Walking through the redesign of a minibinder against a lactoylglutathione lyase family enzyme

The target is a catechol 2,3-dioxygenase-like lactoylglutathione lyase family enzyme from Promicromonosporaceae, and the binder is a 66-residue minibinder. Both the structures and the effects on binding described here were computed, and none has been tested in the laboratory.

Target sequence: MVKVRRVLPTFAANDIDAARAFYEDTLGLSVSALDEGAGLVLDLGDGAAVFIYQKDDHVPAPFTVMHLTVEDVDQVVDELAAKGVPFQHYEGFDQDEKGIVRGFMEGGDGAWFTDPDGNIIGLADGAGMEAFLENPGG
Starting binder sequence: SSEERYQEFIEFLQELEEEVAKTGDLAAFGYAFQLVSEDPELTYENKRNLNIMLEVFMFRSIAAMQ

Predicted starting complex, target first:
Amino acid sequence: MVKVRRVLPTFAANDIDAARAFYEDTLGLSVSALDEGAGLVLDLGDGAAVFIYQKDDHVPAPFTVMHLTVEDVDQVVDELAAKGVPFQHYEGFDQDEKGIVRGFMEGGDGAWFTDPDGNIIGLADGAGMEAFLENPGG
Amino acid sequence: SSEERYQEFIEFLQELEEEVAKTGDLAAFGYAFQLVSEDPELTYENKRNLNIMLEVFMFRSIAAMQ
């Protein structure tokens, strides 16, 4: 059995300076930059971190690379959209004019935006998402 | 055309969500991801959009089974 002590989600950016400005200045996250522009560490609190490394030929994945759980998707969407964050609109399911999916999980909402490299990041809130994270099997 | 193919996938995935609601077979979404990935007419942007649609449908289906 593999005994895991900690996880470090990892993805890439082709412009680390632009990524730093986005995650630190626009999103307001705690960010540490590695020497020589090699990467960023996002400190999400409670020992949670994300590593983003410089990759000149990065092509964003065609799917959500991470979800950030927040207390209120409406408030976060309003704040970030006012700062120019590009919230995404899709077909095939209902979204409001801000790009919010109501009832994404039971008791909660969701939304998606992209970082400067086009990495897709999701937001989610509500009791359904928290319950899923505590016991994903049900 | 890629647009026609894209619209066909949207309709297919909406029907798939309804079928999963009846059957409880979440594995059907994995097959749908593969069909989207392998389709030669879909553009990269089409595939991105369909992947998010599948993600939404998968989470909604999980929630409905609680």

The first round paired two edits on the binder's helix 3, arginine 48 to lysine and methionine 53 to isoleucine. Arg48 packed on the target's Pro62 and Ile120 and hydrogen-bonded to the backbone of Gly118, while Met53 lay against Gly92 and Phe93. From what the model says, the pair likely had no real effect on binding, so the starting design remained the incumbent. Lys48 kept Pro62 and Ile120 but lost the hydrogen bond, and Ile53 packed on Tyr90 and Phe93. Each edit preserved the general character of its side chain, which may be why little changed.

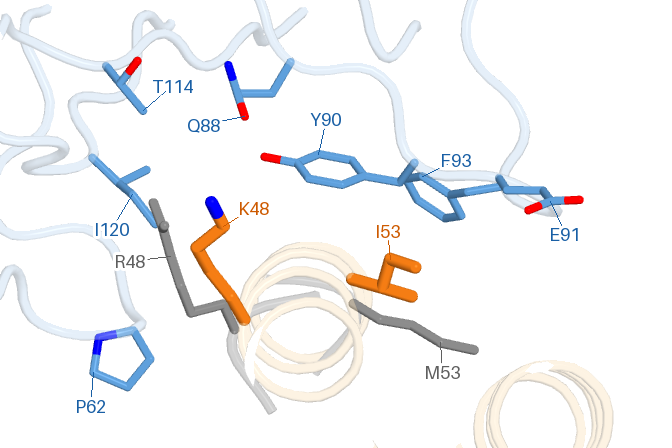
Arginine 48 to lysine and methionine 53 to isoleucine, near target residues Pro62, Tyr90, Phe93 and Ile120, with the old side chains gray, the new ones orange and the target's residues blue. Here and below, any dashes link polar atoms that lie close in one sampled model; a bond that most other predictions lack is treated as absent in the text.

Next came isoleucine 10 to alanine on helix 1, with isoleucine 52 to leucine and valine 56 to tyrosine on helix 3. Ile10 packed on the target's Glu91, Ile52 on Tyr90, Trp112 and Ile120, and Val56 on Phe93, Phe104 and Trp112. Consider the three together, which were predicted to worsen binding greatly; the incumbent stayed. The model gave no reliable placement for this variant, so there are no new contacts to read. Tyrosine is much bulkier than valine and may have crowded its neighbors, but the edits cannot be separated.

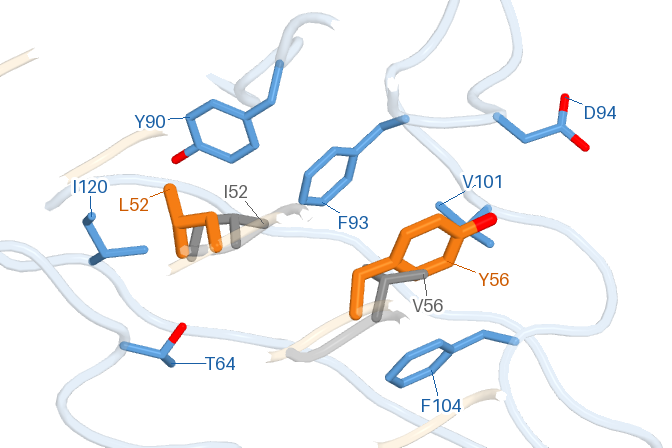
Isoleucine 52 to leucine and valine 56 to tyrosine, near target residues Tyr90, Phe93, Phe104 and Ile120.

The third round combined methionine 53 to serine with phenylalanine 59 to methionine, both on helix 3. Met53 touched Gly92 and Phe93; Phe59 packed on the target's Phe104, Met105 and Phe132. Our model suggests that the pair did not noticeably affect recognition of the target, and neither edit was kept. Ser53 hydrogen-bonded to the backbone of Glu91, and Met59 held all three of the old contacts. Methionine is also large and hydrophobic, a plausible reason it could stand in for phenylalanine here.

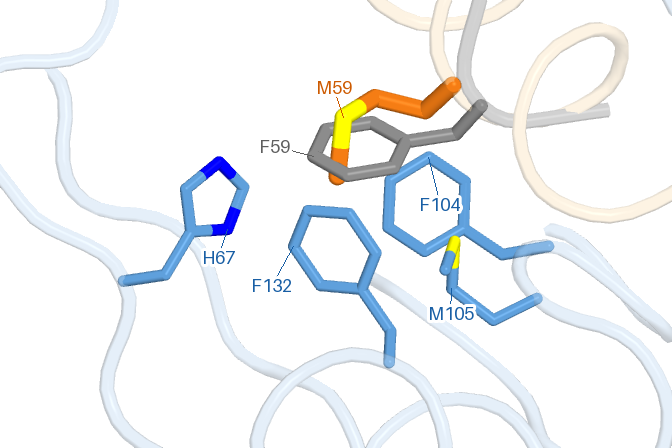
Phenylalanine 59 to methionine, near target residues His67, Phe104, Met105 and Phe132.

Then isoleucine 10 became glutamine and asparagine 51, on helix 3, became aspartate. Ile10 packed on Glu91, and the Asn51 side chain hydrogen-bonded to the backbone of Pro62. The computed verdict on the two edits was reduced binding, and the incumbent held. With no trustworthy pose, the contacts cannot explain the loss. One possibility is that aspartate, which brings a negative charge, was a poor replacement for neutral asparagine.

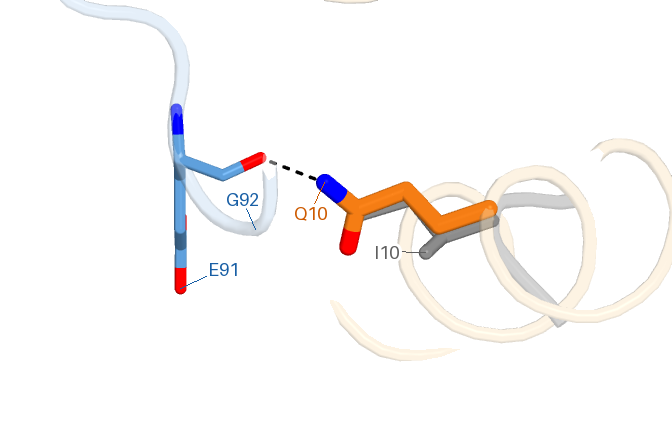
Isoleucine 10 to glutamine, near target residues Glu91 and Gly92.

Round five changed two more helix 3 residues: glutamate 45 to lysine and arginine 60 to lysine. Glu45 had no lasting contact with the target, and Arg60 only grazed Phe93, Gly103 and Phe104. Against the incumbent, the pair likely won on binding, by prediction, and both edits were carried forward. Lys60 now packed on Phe104, while Lys45 still made no steady contact. Elsewhere, Tyr6 packed on Glu91, Ile10 on Gly92, and Asn49 hydrogen-bonded to the backbone of Glu91. Replacing a negative charge with a positive one may suit this acid-rich target, though neither edit was isolated.

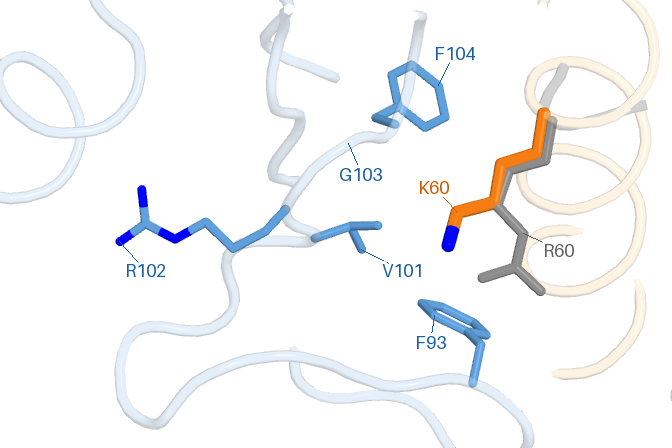
Arginine 60 to lysine, near target residues Phe93, Arg102, Gly103 and Phe104.

On the new incumbent, proline 40, in a loop away from the target, was changed to glutamate, and isoleucine 52 to alanine. Ile52 now packed on Phe63, Tyr90, Phe93, Trp112 and Ile120. From what the model says, this pair likely diminished binding, so it was dropped. Ala52 kept only Tyr90 and Phe93; Glu40, like Pro40, touched nothing steadily. Tyr44 gained contacts with Ala61, but Tyr6 and Ile10 lost theirs. The small alanine side chain probably left too much hydrophobic surface uncovered.

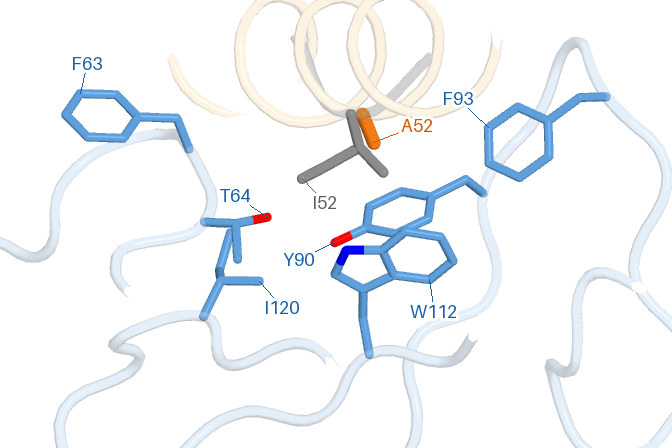
Isoleucine 52 to alanine, near target residues Phe63, Tyr90, Phe93, Trp112 and Ile120.

Round seven joined isoleucine 10 to arginine with valine 56 to alanine. Ile10 rested on Glu91 and Gly92, and Val56 on Phe93, Phe104 and Trp112. Consider this pair, which was predicted to worsen binding by a wide margin; the incumbent was unchanged. The modelled complex was too uncertain to supply contacts. Alanine offers less hydrophobic surface than valine, which may have contributed, but the arginine could equally be to blame.

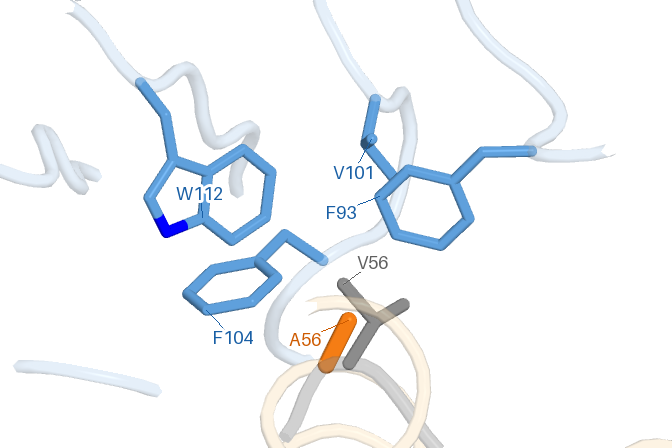
Valine 56 to alanine, near target residues Phe93, Val101, Phe104 and Trp112.

Arginine 48 to lysine then returned, this time beside isoleucine 52 to methionine. Arg48 packed on Pro62 and Ile120, and Ile52 still had its five partners. Our model suggests that the pair left recognition of the target about as it was, so the incumbent stayed. Lys48 kept both contacts. Met52 kept Tyr90, Trp112 and Ile120 but lost Phe63 and Phe93, and Ile10 lost its contacts on helix 1. Methionine's size and hydrophobic character may explain why position 52 tolerated it.

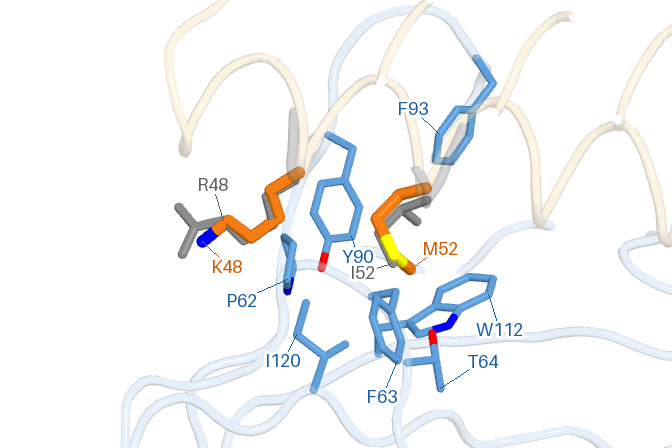
Arginine 48 to lysine and isoleucine 52 to methionine, near target residues Pro62, Tyr90, Phe93, Trp112 and Ile120.

The ninth round put arginine in place of glutamine 14 on helix 1 and proline in place of lysine 60 on helix 3. The Gln14 side chain hydrogen-bonded to the backbone of Gly92, and Lys60 packed on Phe104. The computed verdict on the pair was greatly reduced binding, and neither edit was kept. No dependable pose emerged. Proline commonly disrupts helices, so it is a likely suspect, although glutamine 14 to arginine was not tested alone.

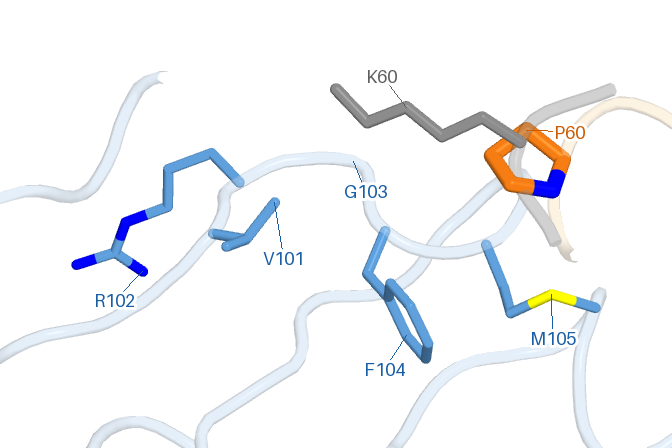
Lysine 60 to proline, near target residues Arg102, Gly103, Phe104 and Met105.

Round ten exchanged phenylalanine 33, a helix 2 residue without steady target contact, for arginine, and arginine 48 for glutamate. Arg48 packed on Pro62 and Ile120. Against the incumbent, the two edits likely won on predicted binding, and both were carried forward. Glu48 kept those neighbors and added packing and a hydrogen bond with Tyr90, while Ile52 lost Ile120. Glutamate's ability to hydrogen-bond with tyrosine offers one plausible reason, but Arg33, still clear of the target, may have helped too.

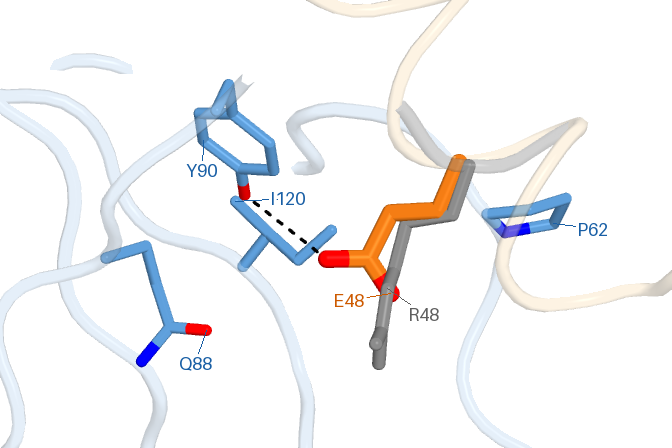
Arginine 48 to glutamate, near target residues Pro62, Gln88, Tyr90 and Ile120.

Three edits followed: isoleucine 10 to asparagine, glutamine 14 to arginine and isoleucine 52 to phenylalanine. Ile10 made only slight contact with Glu91 and Gly92, Gln14 hydrogen-bonded to the backbone of Gly92, and Ile52 packed on Tyr90, Phe93 and Trp112. From what the model says, the trio likely diminished binding severely, and the incumbent stayed. Again the placement was unreliable. Phenylalanine's bulky ring may not have fitted where isoleucine sat, but three simultaneous edits leave the cause open.

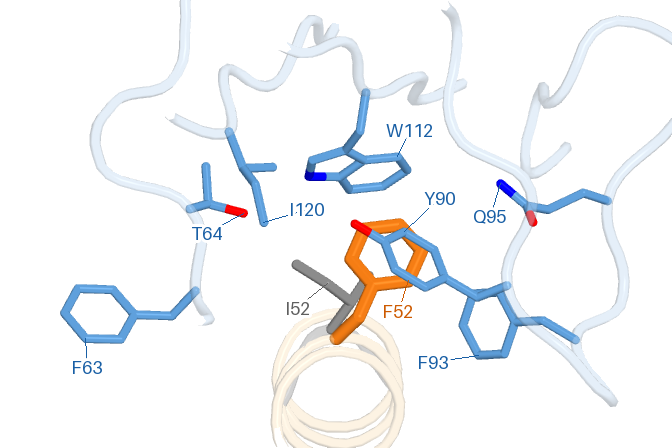
Isoleucine 52 to phenylalanine, near target residues Phe63, Tyr90, Phe93, Trp112 and Ile120.

Round twelve shortened two helix 3 side chains, asparagine 49 to serine and glutamate 55 to aspartate. Asn49 packed on Tyr90 and Glu91 and hydrogen-bonded to the Glu91 backbone; Glu55 hydrogen-bonded to Thr64 and His67. Consider these edits together, which were predicted to worsen binding greatly; neither was kept. Ser49 retained only faint contact, and Asp55 kept Thr64 but lost His67. Glu48 also lost Tyr90. The shorter side chains probably could not maintain the same polar contacts.

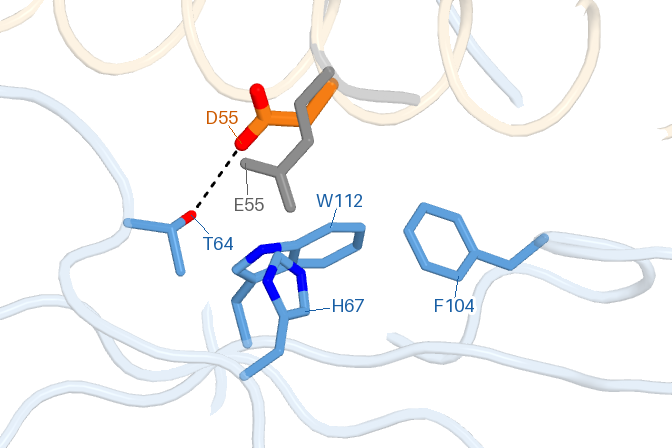
Glutamate 55 to aspartate, near target residues Thr64, His67, Phe104 and Trp112.

Tyrosine 6, on helix 1, was next changed to tryptophan, alongside glutamate 55 to glutamine. Tyr6 packed on and hydrogen-bonded to Glu91, while Glu55 hydrogen-bonded to Thr64 and His67. Our model suggests that the pair hindered recognition of the target, and the incumbent held. Trp6 still packed on Glu91 but lost the hydrogen bond. Gln55 kept Thr64 and exchanged His67 for Trp112. Losing glutamate's negative charge near His67 may have mattered.

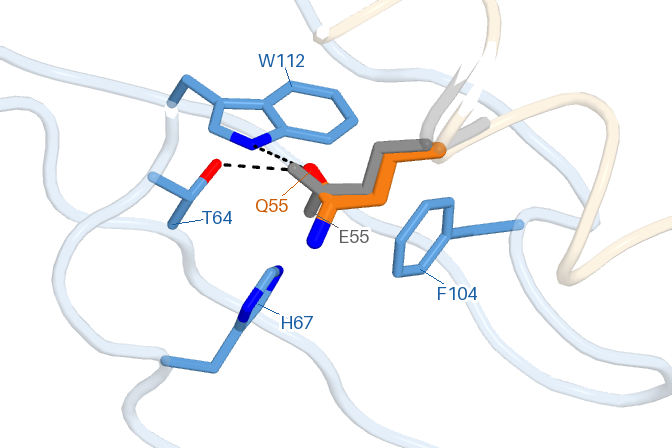
Glutamate 55 to glutamine, near target residues Thr64, His67, Phe104 and Trp112.

Round fourteen made three edits on helix 3: glutamate 48 to lysine, asparagine 51 to tyrosine and lysine 60 to arginine. Glu48 packed on Pro62, Tyr90 and Ile120 and hydrogen-bonded to Tyr90, Asn51 hydrogen-bonded to the Pro62 backbone, and Lys60 packed on Phe104. The computed verdict on the trio was essentially unchanged binding, so none was adopted. Lys48 lost Tyr90, Tyr51 packed on Pro62 in place of the hydrogen bond, and Arg60 kept Phe104. Gains and losses may have offset one another.

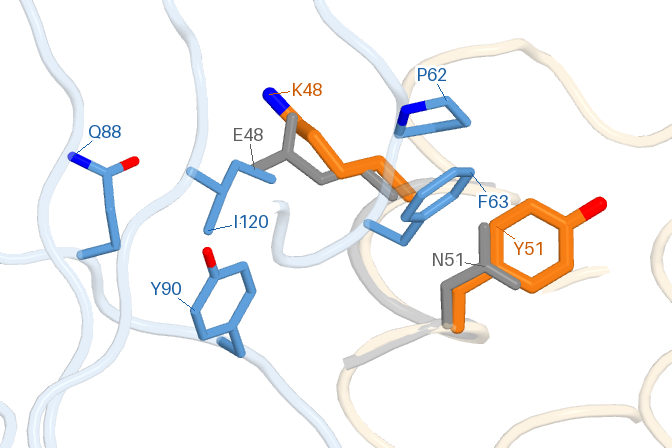
Glutamate 48 to lysine and asparagine 51 to tyrosine, near target residues Pro62, Phe63, Tyr90 and Ile120.

Another helix 3 trio followed: tyrosine 44 to tryptophan, glutamate 55 to phenylalanine and phenylalanine 59 to leucine. Tyr44 packed on Val59 and Pro62 and hydrogen-bonded to the Pro60 backbone; Glu55 hydrogen-bonded to Thr64 and His67; Phe59 packed on Phe104, Met105, Met129 and Phe132. Against the incumbent, the trio likely lost on predicted binding and was set aside. Trp44 kept its hydrogen bond, Phe55 packed on His67 and Trp112 without one, and Leu59 lost Met129 and Phe132. Replacing charged glutamate with a hydrophobic ring probably cost useful polar contacts.

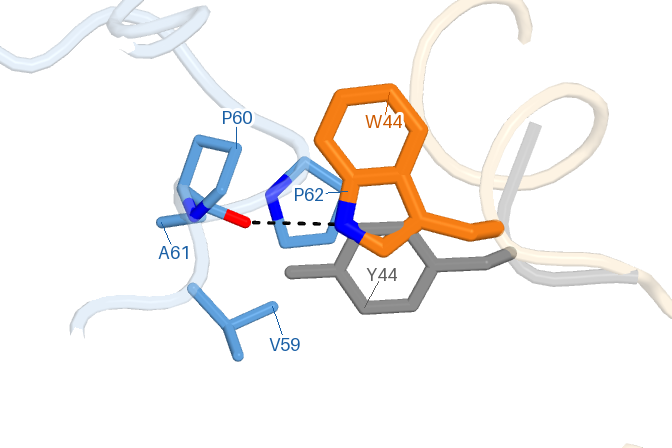
Tyrosine 44 to tryptophan, near target residues Val59, Pro60, Ala61 and Pro62.

Round sixteen brought glutamate 48 to aspartate, glutamate 55 to tryptophan and isoleucine 62 to methionine, all on helix 3. Glu48 and Glu55 had the same partners as before, and Ile62 packed on Phe132. From what the model says, the three edits likely diminished binding by a large margin, and the incumbent remained. No reliable contacts were available. Tryptophan cannot supply glutamate's negative charge at position 55, one possible reason among several.

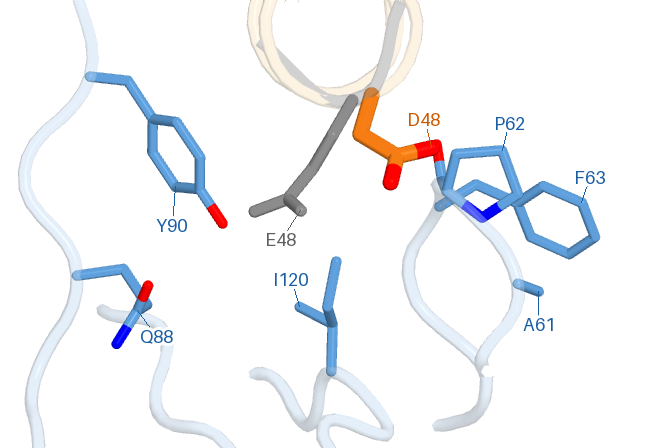
Glutamate 48 to aspartate, with the variant laid onto the earlier design's pose, near target residues Pro62, Gln88, Tyr90 and Ile120.

Asparagine 51 to glutamate was then paired with glutamate 55 to glutamine. Asn51 hydrogen-bonded to the backbone of Pro62, and Glu55 to Thr64 and His67. Consider the pair, which was predicted to worsen binding; the incumbent stayed. Glu51 lost the hydrogen bond and made only slight contact with Pro62 and Phe63. Gln55 again reached Thr64 and Trp112 instead of His67. The loss of polar contacts at both positions is a reasonable explanation, though their shares are unknown.

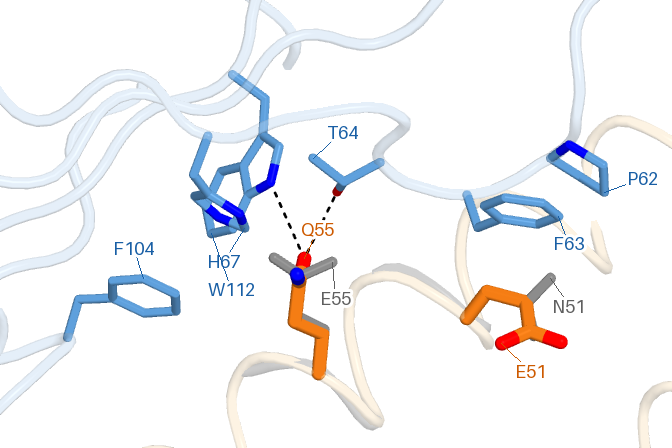
Asparagine 51 to glutamate and glutamate 55 to glutamine, near target residues Pro62, Phe63, Thr64, His67 and Trp112.

Round eighteen changed glutamate 48 to methionine and isoleucine 52 to phenylalanine. Glu48 packed on Pro62, Tyr90 and Ile120 and hydrogen-bonded to Tyr90; Ile52 packed on Tyr90, Phe93 and Trp112. Our model suggests that the pair strongly hindered recognition of the target, and neither edit was kept. The pose was too uncertain to interpret. Methionine cannot replace glutamate's charge, but phenylalanine's added bulk could also have been responsible.

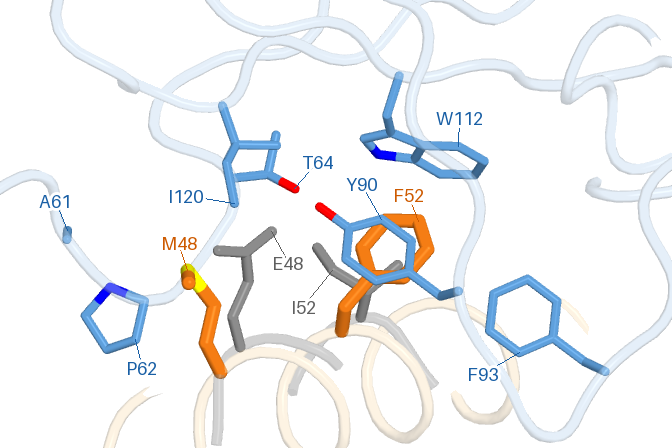
Glutamate 48 to methionine and isoleucine 52 to phenylalanine, near target residues Pro62, Tyr90, Phe93, Trp112 and Ile120.

Round nineteen combined tyrosine 6 to phenylalanine, tyrosine 44 to alanine and methionine 65 to glutamine. Tyr6 packed on and hydrogen-bonded to Glu91, Tyr44 packed on Val59 and Pro62 and hydrogen-bonded to the Pro60 backbone, and Met65, on helix 3, had no steady contact. The computed verdict on the trio was improved binding, and all three edits were carried forward. Phe6 still packed on Glu91, Ala44 made only slight contact with Pro62, and Gln65 remained clear of the target. Gln7 gained a hydrogen bond to Glu91, perhaps compensating for the one lost at position 6, although Glu3 now placed a like charge nearby. The contacts do not fully explain the gain.

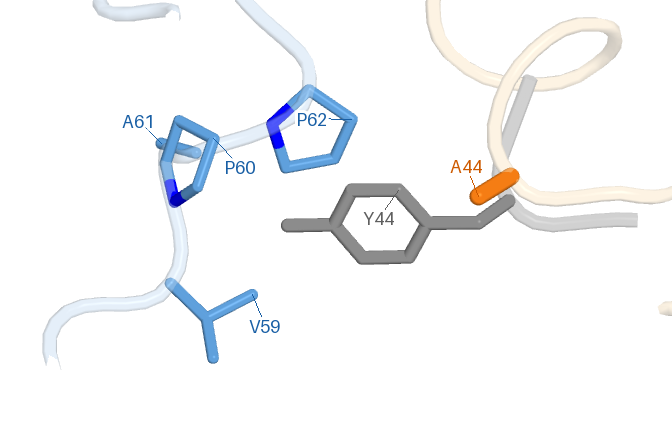
Tyrosine 44 to alanine, near target residues Val59, Pro60, Ala61 and Pro62.

That design was the overall best, predicted to bind far better than the start. It carried phenylalanine 6, arginine 33, alanine 44, lysine 45, glutamate 48, lysine 60 and glutamine 65.

Final binder sequence: SSEERFQEFIEFLQELEEEVAKTGDLAAFGYARQLVSEDPELTAKNKENLNIMLEVFMFKSIAAQQ

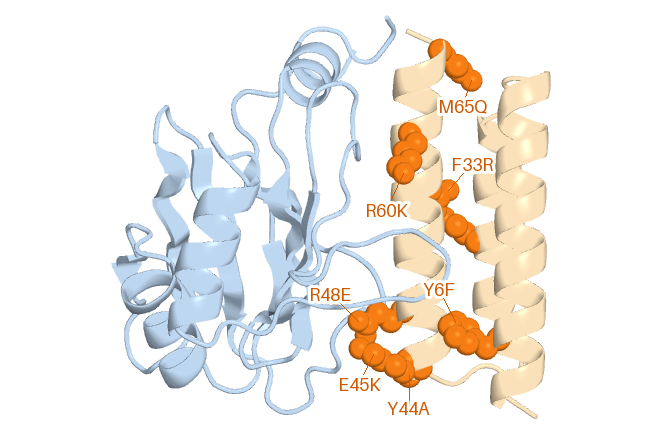
The whole final complex, with the target pale blue, the binder pale orange and the side chains that differ from the start shown as orange spheres.

What this target wants, as far as the predictions go, is a binder whose helix 3 presents a hydrophobic face edged with well-chosen polar groups. Positions 52, 56 and 59 cover the target's Tyr90, Phe93, Phe104, Trp112 and Phe132. The predictions favor isoleucine at 52, with methionine tolerated, and valine at 56, where both alanine and tyrosine appeared in strongly losing combinations. At 59 they favor phenylalanine, with methionine tolerated; leucine appeared only in a losing trio.

Glutamate 55 has the most consistent support: aspartate, glutamine, phenylalanine and tryptophan all appeared in losing combinations. Asparagine is favored at 51, where its side chain reaches the Pro62 backbone; aspartate and glutamate fell in losing pairs, though tyrosine was tolerated in a neutral trio. Asparagine 49 also looks worth keeping. Position 48 is more permissive: glutamate joined a winning pair, and lysine appeared in neutral combinations, while aspartate and methionine appeared only in strongly losing ones.

On helix 1, the predictions favor isoleucine 10 and glutamine 14 near Glu91 and Gly92, and phenylalanine rather than tryptophan at 6. Lysine 60 can pack on Phe104, and arginine seems acceptable there, but proline is best avoided. Small residues in the hydrophobic core of the interface and bulky aromatics at 52 or 56 also look risky. Because every round changed more than one residue, these are preferences rather than proven single-residue effects.